The surface covered by this antibody Fv centered on one helix of the target and the loop that followed it, with both ends of the chain close by. The target was a Na+-translocating membrane potential-generating system MpsC domain-containing protein from Bacillales.

Target sequence: MTVSTSKLSQTIKKDLAYLYNRVNQEIYGTGVKKQRIETFDDRVIIFAQHKRVQALHMLSQNFHHLTISVDSALIVEFKSLFKGMIEDALHLKVRTILKDYDPVTEEACTIIYFEE

Starting Fv: VH: QVQLVESGGGVVRPGRSLRLSCAASGFTFSDSSMNWVRQAPGKGLEWVAYISHDGYVPNYRDSVKGRFTISRDDSKNTLYLQMNSLRTEDTAVYYCARANQISISSSGQVNIIIVWGLGTTVTVSS VL: DIVMTQSPLSLSVTPGEPASISCRSSQSVVSLTGYEFLDWYLQKPGHSPQLLIYLASKRFSGVPDRFSGSGSGTEYTLKISRVEAEDVGVYYCMQSLKFPRTFGQGTKLEIK

Predicted complex (target, then binder):
């Protein structure tokens, strides 16, 4: 059975919101300010807003390349953790997660691709 | 031969701490999700905690959140349960349990607890 | 939390006769892909639990075919077609759909 829009109902959105907030707290030390989840046949897009890690904010003027590298590393860890939590809690195979975060606007976007 | 051997149990007063260990052998520990399950004297089974094979985020029953910490050291093939602020209701035999991930379709999977250890006894009394 | 309720809590059976144990969940244990995340365990006296049935109906390797599981949604049953002396112990259902994982209270099976 494949994942479909009808199977990606309000229940999966609630579960994904909870898991996202848990991962965000673990990785960034903060929950999300706003969040919106859009579902498609085999993928989900999550929009969120949250504060950057405070230490990185304080360093950005003097150590630009370092803070960019740390931001990227945090995204890698976020994706790995979130994939594992989704698979454990929802019992669905995740093909990949794409994610980016803009520290200036504090906007994040995450796309979850499920296996067919 | 697959084995799970728990240790670290004992008798302690309320408010004290214990650390349980579970030594694993006979399988690839780093590929397994692990659980702690407890059983109070004369009572049924109660799930306590879970940690995924990659160790990133554990899950706990509500009554132990903030007091217990599950962790793993894949280099030593060992699962741990740090139990702080112990209460009398934590008195139980604690089992280490291995779960296997089973693919159930092209898009679905499940972790099933298959192997249980012998248990280690924790007694919390005044 | 998903509450698992077993019935009966105690069962006394003549050897060779069938036995049936029910497990009811407070909410569905069926996954988005239609699989029943309900497992059965036996704890023999003085021993650790052992897996009997997973995904409601699949027998684990080495489990005798006199054990069978069935059910859907919130209602599940473990059946033993002919009870033997070695079947004595406490039977537990467990749901693995959601955290926290939850067990039923147990059903003690005894031989008359």
């Amino acid at each position: 059975m494949t994942v479909s829009t009808s199977k990606l109902s309000q229940t999966i959105k609630k579960d994904l919101a909870y898991l996202y907030n848990r991962v965000n707290q673990e990785i960034y030390g903060t929950g999300v300010k706003k969040q919106r989840i859009e579902t498609f046949d085999d993928r989900v897009i999550i929009f969120a807003q949250h504060k950057r890690v405070q230490a990185l904010h304080m360093l950005s003027q003097n150590f630009h390349h370092l803070t960019i590298s740390v931001d990227s590393a945090l995204i890698v860890e976020f994706k790995s953790l979130f994939k594992g939590m989704i698979e454990d809690a929802l019992h669905l195979k995740v093909r990949t997660i794409l994610k980016d975060y803009d520290p200036v606007t504090e906007e994040a976007c995450t796309i979850i691709y499920f296996e067919e | 031969q697959v084995q799970l051997v728990e240790s670290g149990g004992g008798v302690v007063r309320p408010g004290r701490s214990l650390r349980l260990s579970c030594a694993a052998s006979g399988f690839t520990f780093s590929d397994s999700s692990m659980n702690w399950v407890r059983q109070a004297p004369g009572k049924g089974l109660e799930w306590v905690a879970y940690i995924s094979h990659d160790g990133y985020v554990p899950n706990y029953r509500d009554s132990v959140k903030g007091r217990f910490t599950i962790s793993r050291d894949d280099s030593k093939n060992t699962l741990y349960l740090q139990m702080n602020s112990l209460r009398t209701e934590d008195t139980a035999v604690y089992y280490c349990a291995r779960a296997n991930q089973i693919s159930i379709s092209s898009s679905g999977q499940v972790n099933i607890i298959i192997v249980w250890g012998l248990g280690t006894t924790v007694t919390v009394s005044s | 939390d998903i509450v698992m309720t077993q019935s009966p809590l105690s069962l006394s059976v003549t050897p060779g006769e069938p036995a049936s144990i029910s497990c009811r969940s407070s909410q569905s244990v069926v996954s988005l892909t239609g699989y029943e995340f309900l497992d059965w365990y036996l704890q023999k006296p003085g021993h650790s639990p052992q897996l009997l049935i997973y995904l409601a109906s699949k027998r684990f390797s080495g489990v005798p075919d006199r054990f069978s599981g069935s059910g859907s949604g919130t209602e599940y049953t473990l059946k033993i077609s002919r009870v033997e002396a070695e079947d004595v112990g406490v039977y537990y259902c467990m749901q693995s759909l959601k955290f926290p994982r939850t067990f039923g209270q147990g059903t003690k099976l005894e031989i008359k």

All structures and binding outcomes here were computed, and none was checked by experiment. Numbering runs sequentially along each chain, with binder residues marked VH or VL.

## Candidate 1: CDR-H3 and CDR-L3

VH Ser107 to His with VL Ser96 to His left predicted binding about the same. VH His107 traded a hydrogen bond to the backbone of target Met1 for packing against Glu116, keeping its main-chain bond to Lys93. VL His96, like the serine, only grazed target His91. The starting Fv remained the parent sequence.

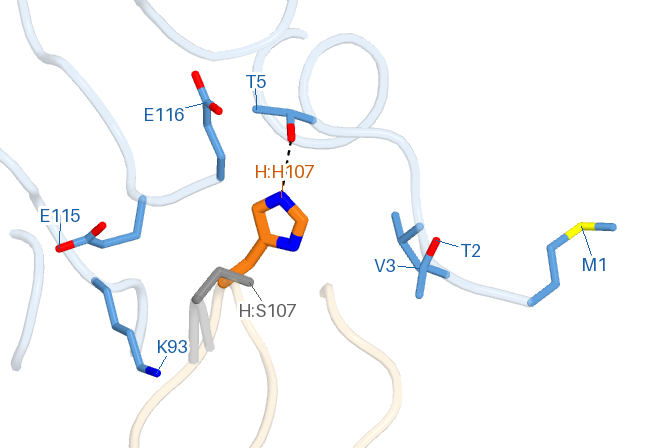
VH Ser107 (gray) to His (orange), with target residues in blue, including Met1, Lys93 and Glu116. Dashes in these pictures mark polar contacts in a single prediction; some don't hold up in repeat predictions, and the text doesn't count them.

## Candidate 2: CDR-H3

VH Ser103 to Asp gave a comparable predicted binder and was not kept. A hydrogen bond to target Lys93 became a salt bridge with some packing. The cost of stripping water from a carboxylate may have offset the new attraction.

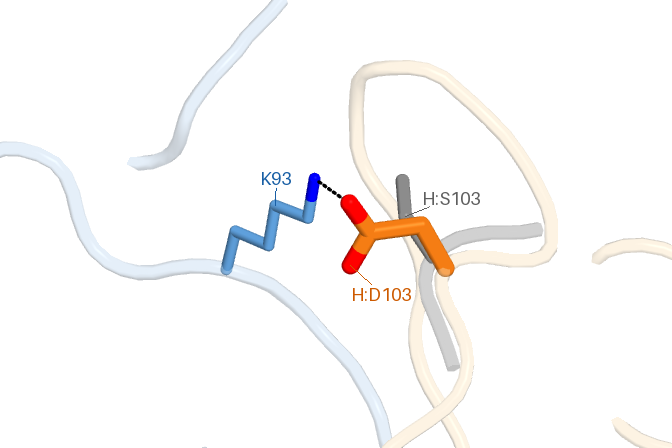
VH Ser103 to Asp beside target Lys93.

## Candidate 3: CDR-H2

VH Tyr50 to Phe and VH Asn59 to Asp together made a poorer predicted binder, and both were dropped. The tyrosine had packed against target Asp88 and hydrogen-bonded to it, while the asparagine had only brushed target Arg22. Losing the hydroxyl was a plausible cause, but the edits were not separated and the new complex could not be modelled reliably.

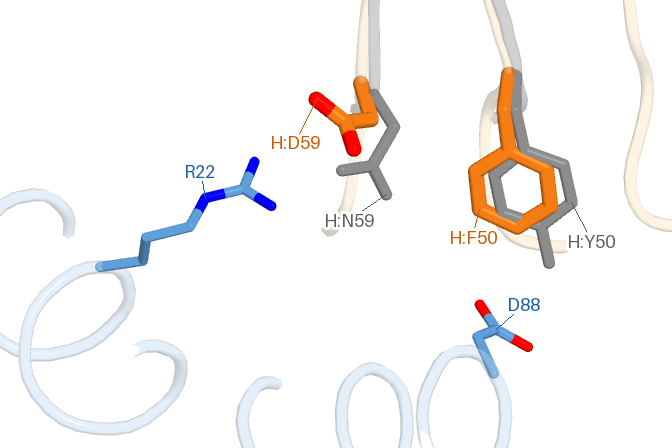
VH Tyr50 to Phe and VH Asn59 to Asp, overlaid on the parent's pose near target Arg22 and Asp88.

## Candidate 4: CDR-H2

With VH Ser52 to Asn, the Fv became a better predicted binder. Serine had scarcely reached target Asp88, whereas the longer amide donated a hydrogen bond to it. That apparently outweighed the loss of VH Tyr56's contacts with target Glu77 and Leu81. This candidate became the parent sequence.

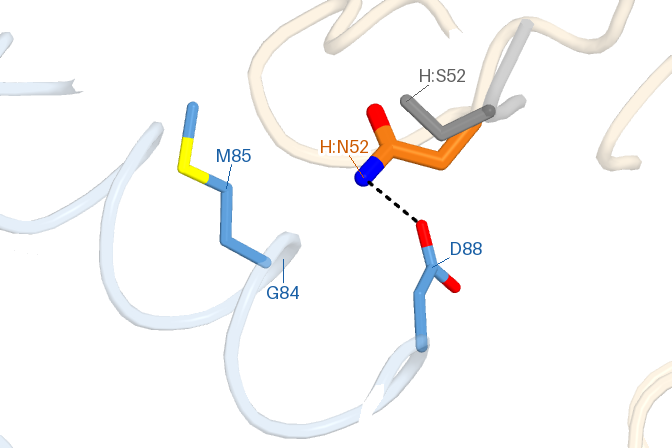
VH Ser52 to Asn with target Gly84, Met85 and Asp88.

## Candidate 5: CDR-L3

VL Ser96 to Val made no appreciable difference to predicted binding. A marginal contact with target His91 became a hydrogen bond from the binder's backbone, with no evident role for the valine side chain. Serine stayed.

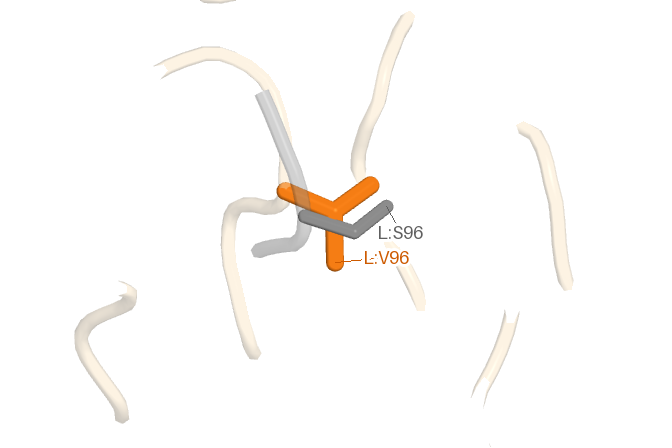
VL Ser96 to Val, with no target residue near enough to be drawn.

## Candidate 6: CDR-H3 and CDR-L3

Combining VH Ser107 to Thr with VL Arg101 to Tyr produced a far poorer predicted binder. The threonine kept the main-chain bond to target Lys93 and added packing against Glu116. The arginine had lightly touched target Asp88 and His91, while the tyrosine made no lasting contact. Removing a positive charge near Asp88 may have mattered, although these contacts did not explain so large a drop. Neither edit was kept.

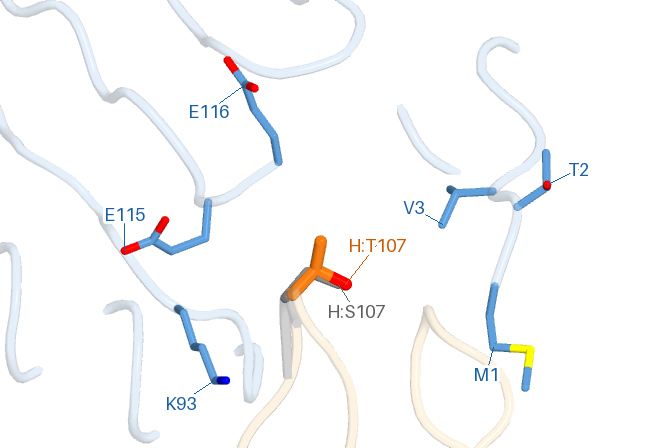
VH Ser107 to Thr near target Met1, Lys93 and Glu116.

## Candidate 7: CDR-H3

VH Gly108 to Ala and VH Gln109 to Ile yielded a better predicted binder. The alanine, like the glycine, made only glancing contacts. The isoleucine preserved the main-chain bond to target His91 and extended its packing from Lys93 to Glu87 and His91, plausibly because even polar residues offer carbon surfaces to a hydrophobic neighbor. Elsewhere, VH Tyr56 regained contact with target Leu81, and VH Asn111 its hydrogen bond to Asp88. Both edits entered the parent sequence.

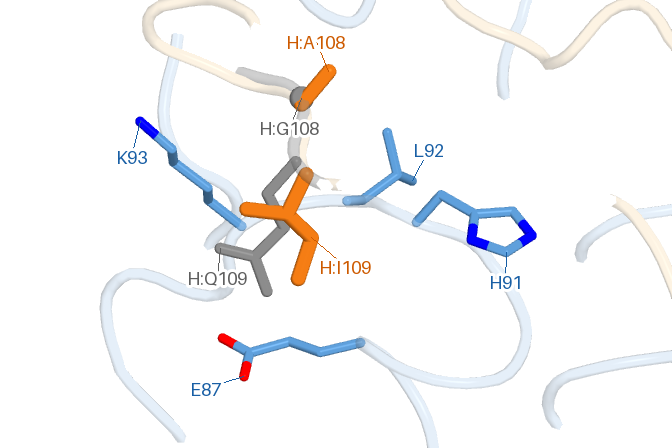
VH Gln109 to Ile and VH Gly108 to Ala with target Glu87, His91, Leu92 and Lys93.

## Candidate 8: CDR-H2 and CDR-H3

Three VH edits, Asp54 to Asn, Ser107 to Arg and Asn111 to Lys, gave a better predicted binder. VH Lys111 replaced a hydrogen bond to target Asp88 with a salt bridge. VH Asn54 stayed peripheral, near target Ser80 and Leu81, and VH Arg107 lost the bond to target Met1 but held that to Lys93. Each edit made the binder more positive, which probably suited this acidic surface, though none was tested alone. All three were carried forward.

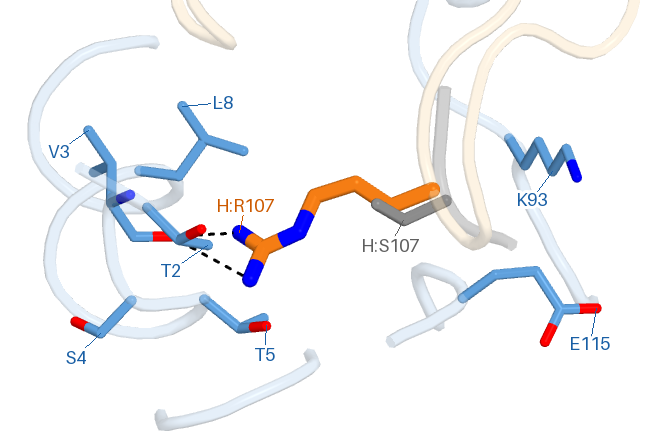
VH Ser107 to Arg near target Val3, Lys93 and Glu115.

## Candidate 9: CDR-H3

VH Arg107 to Glu with VH Lys111 to Glu was a poorer predicted binder than the parent sequence and was set aside. The main-chain bond from VH position 107 to target Lys93 survived, but VH Glu111 put a negative charge beside target Asp88. Repulsion in place of a salt bridge was the likeliest explanation.

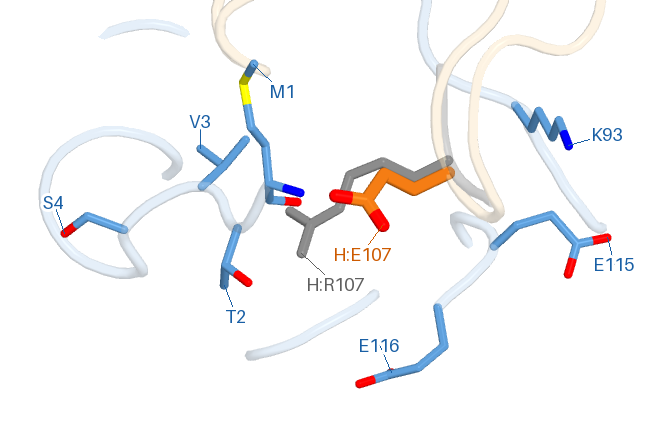
VH Arg107 to Glu near target Lys93, Glu115 and Glu116.

## Candidate 10: CDR-H3

After VH Arg107 to Gln, predicted binding was essentially unchanged. Glutamine packed against target Thr2, Val3 and Glu116 and hydrogen-bonded to the Val3 backbone. The main-chain bond to target Lys93 persisted, and perhaps mattered more than contacts with the chain ends. Arginine was retained.

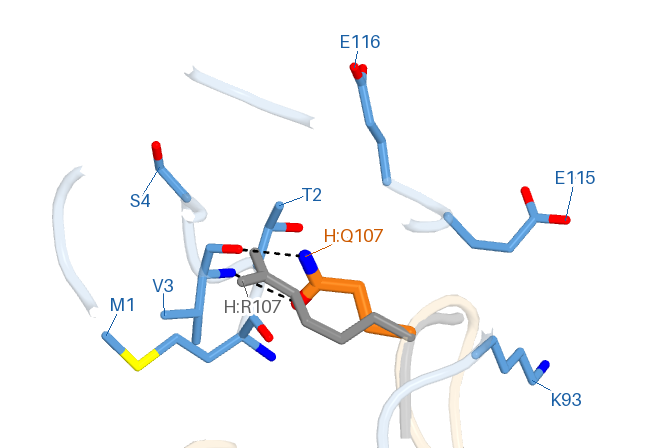
VH Arg107 to Gln with target Thr2, Val3, Lys93 and Glu116.

## Candidate 11: CDR-L1 and CDR-L3

VL Phe37 to Arg and VL Leu97 to Arg resulted in a far poorer predicted binder. VL Arg37 still lay against target His91, but VL Arg97 lost the backbone hydrogen bond to it. New contacts elsewhere, including VL Ser31 against His91, did not compensate. Two large cations may have been ill suited to a site that nonpolar side chains had filled. Both were discarded.

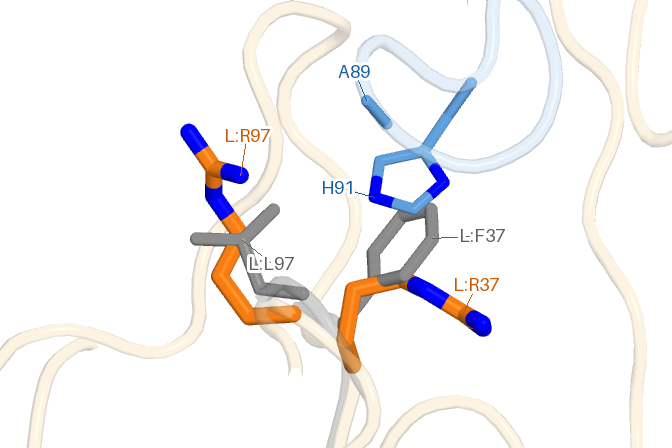
VL Leu97 to Arg and VL Phe37 to Arg with target Ala89 and His91.

## Candidate 12: CDR-H3

VH Arg107 to Phe plus VH Ile109 to Leu roughly matched the parent sequence as a predicted binder and was not adopted. Phenylalanine added packing against target Met1, Glu115 and Glu116. Leucine reproduced the isoleucine's contacts and also reached target Leu92, suggesting that either aliphatic shape fitted.

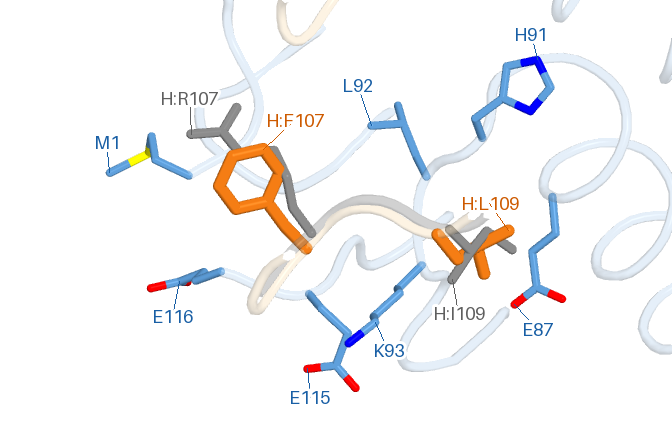
VH Arg107 to Phe and VH Ile109 to Leu near target Glu87, His91, Lys93 and Glu116.

## Candidate 13: CDR-H2

VH Pro58 to Lys made the Fv a better predicted binder and joined the parent sequence. The proline's backbone had hydrogen-bonded to target Arg22, yet lysine had no stable partner, so the benefit was presumably indirect. VH Tyr56 gained packing against target Glu77 and Ser80, and VH Val57 against Gly84, while VH Asn52 lost its bond to Asp88. Removing the rigid proline may have let the loop settle along the helix.

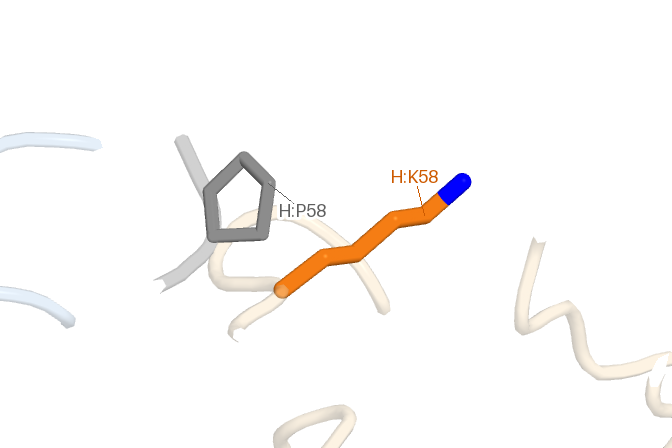
VH Pro58 to Lys, with no target residue close enough to appear.

## Candidate 14: CDR-H3

VH Ala108 to Gly gave neither a better nor a poorer predicted binder, and alanine stayed. Both residues merely skimmed target His91 and Lys93. This reversal suggested that VH Ile109 had supplied most of the gain in candidate 7.

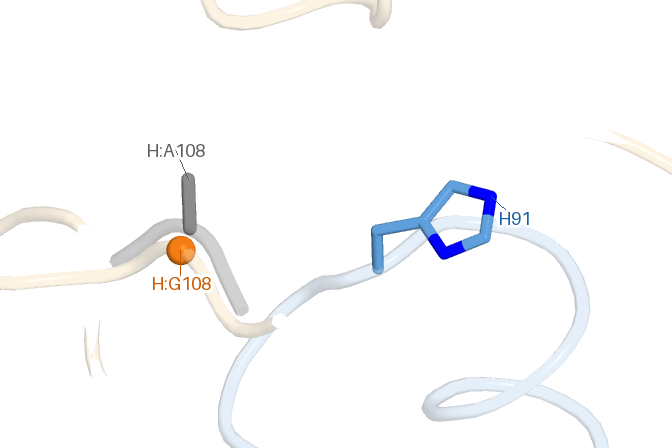
VH Ala108 to Gly beside target His91.

## The resulting design

Candidate 13 was the best overall, a far better predicted binder than the start, with a confidently modelled interface. It carried VH Asn52, Asn54, Lys58, Arg107, Ala108, Ile109 and Lys111, with VL unchanged.

Final Fv: VH: QVQLVESGGGVVRPGRSLRLSCAASGFTFSDSSMNWVRQAPGKGLEWVAYINHNGYVKNYRDSVKGRFTISRDDSKNTLYLQMNSLRTEDTAVYYCARANQISISSRAIVKIIIVWGLGTTVTVSS VL: DIVMTQSPLSLSVTPGEPASISCRSSQSVVSLTGYEFLDWYLQKPGHSPQLLIYLASKRFSGVPDRFSGSGSGTEYTLKISRVEAEDVGVYYCMQSLKFPRTFGQGTKLEIK

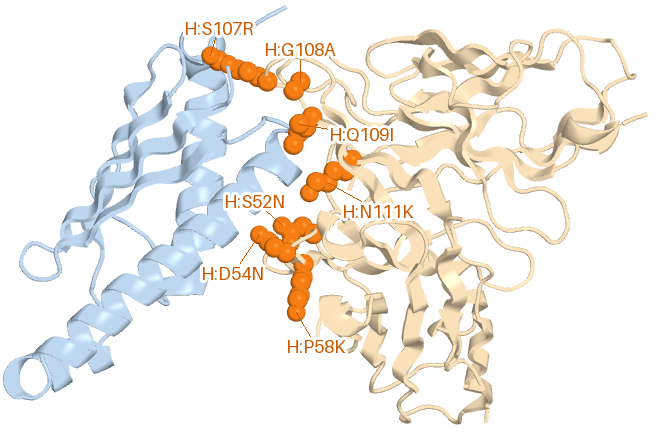
The final complex, with the target pale blue, the binder pale orange and side chains that differ from the start as orange spheres.

The predictions favored a binder organized around target Asp88, His91 and Lys93. At Asp88, they favored a hydrogen-bonding tyrosine at VH 50 and a positive side chain at VH 111. Along the target's His91 to Lys93 loop, they favored main-chain bonds from CDR-H3 and an aliphatic side chain at VH 109, with VH 107 tolerating varied residues. VH Tyr56 and Val57 covered the helix more fully with lysine than with proline at VH 58, and nonpolar VL Phe37 and Leu97 met His91. The changes to avoid, each inferred from paired edits, were an acid at VH 111, loss of the VH Tyr50 hydroxyl, tyrosine in place of VL Arg101, and arginines at VL 37 and 97.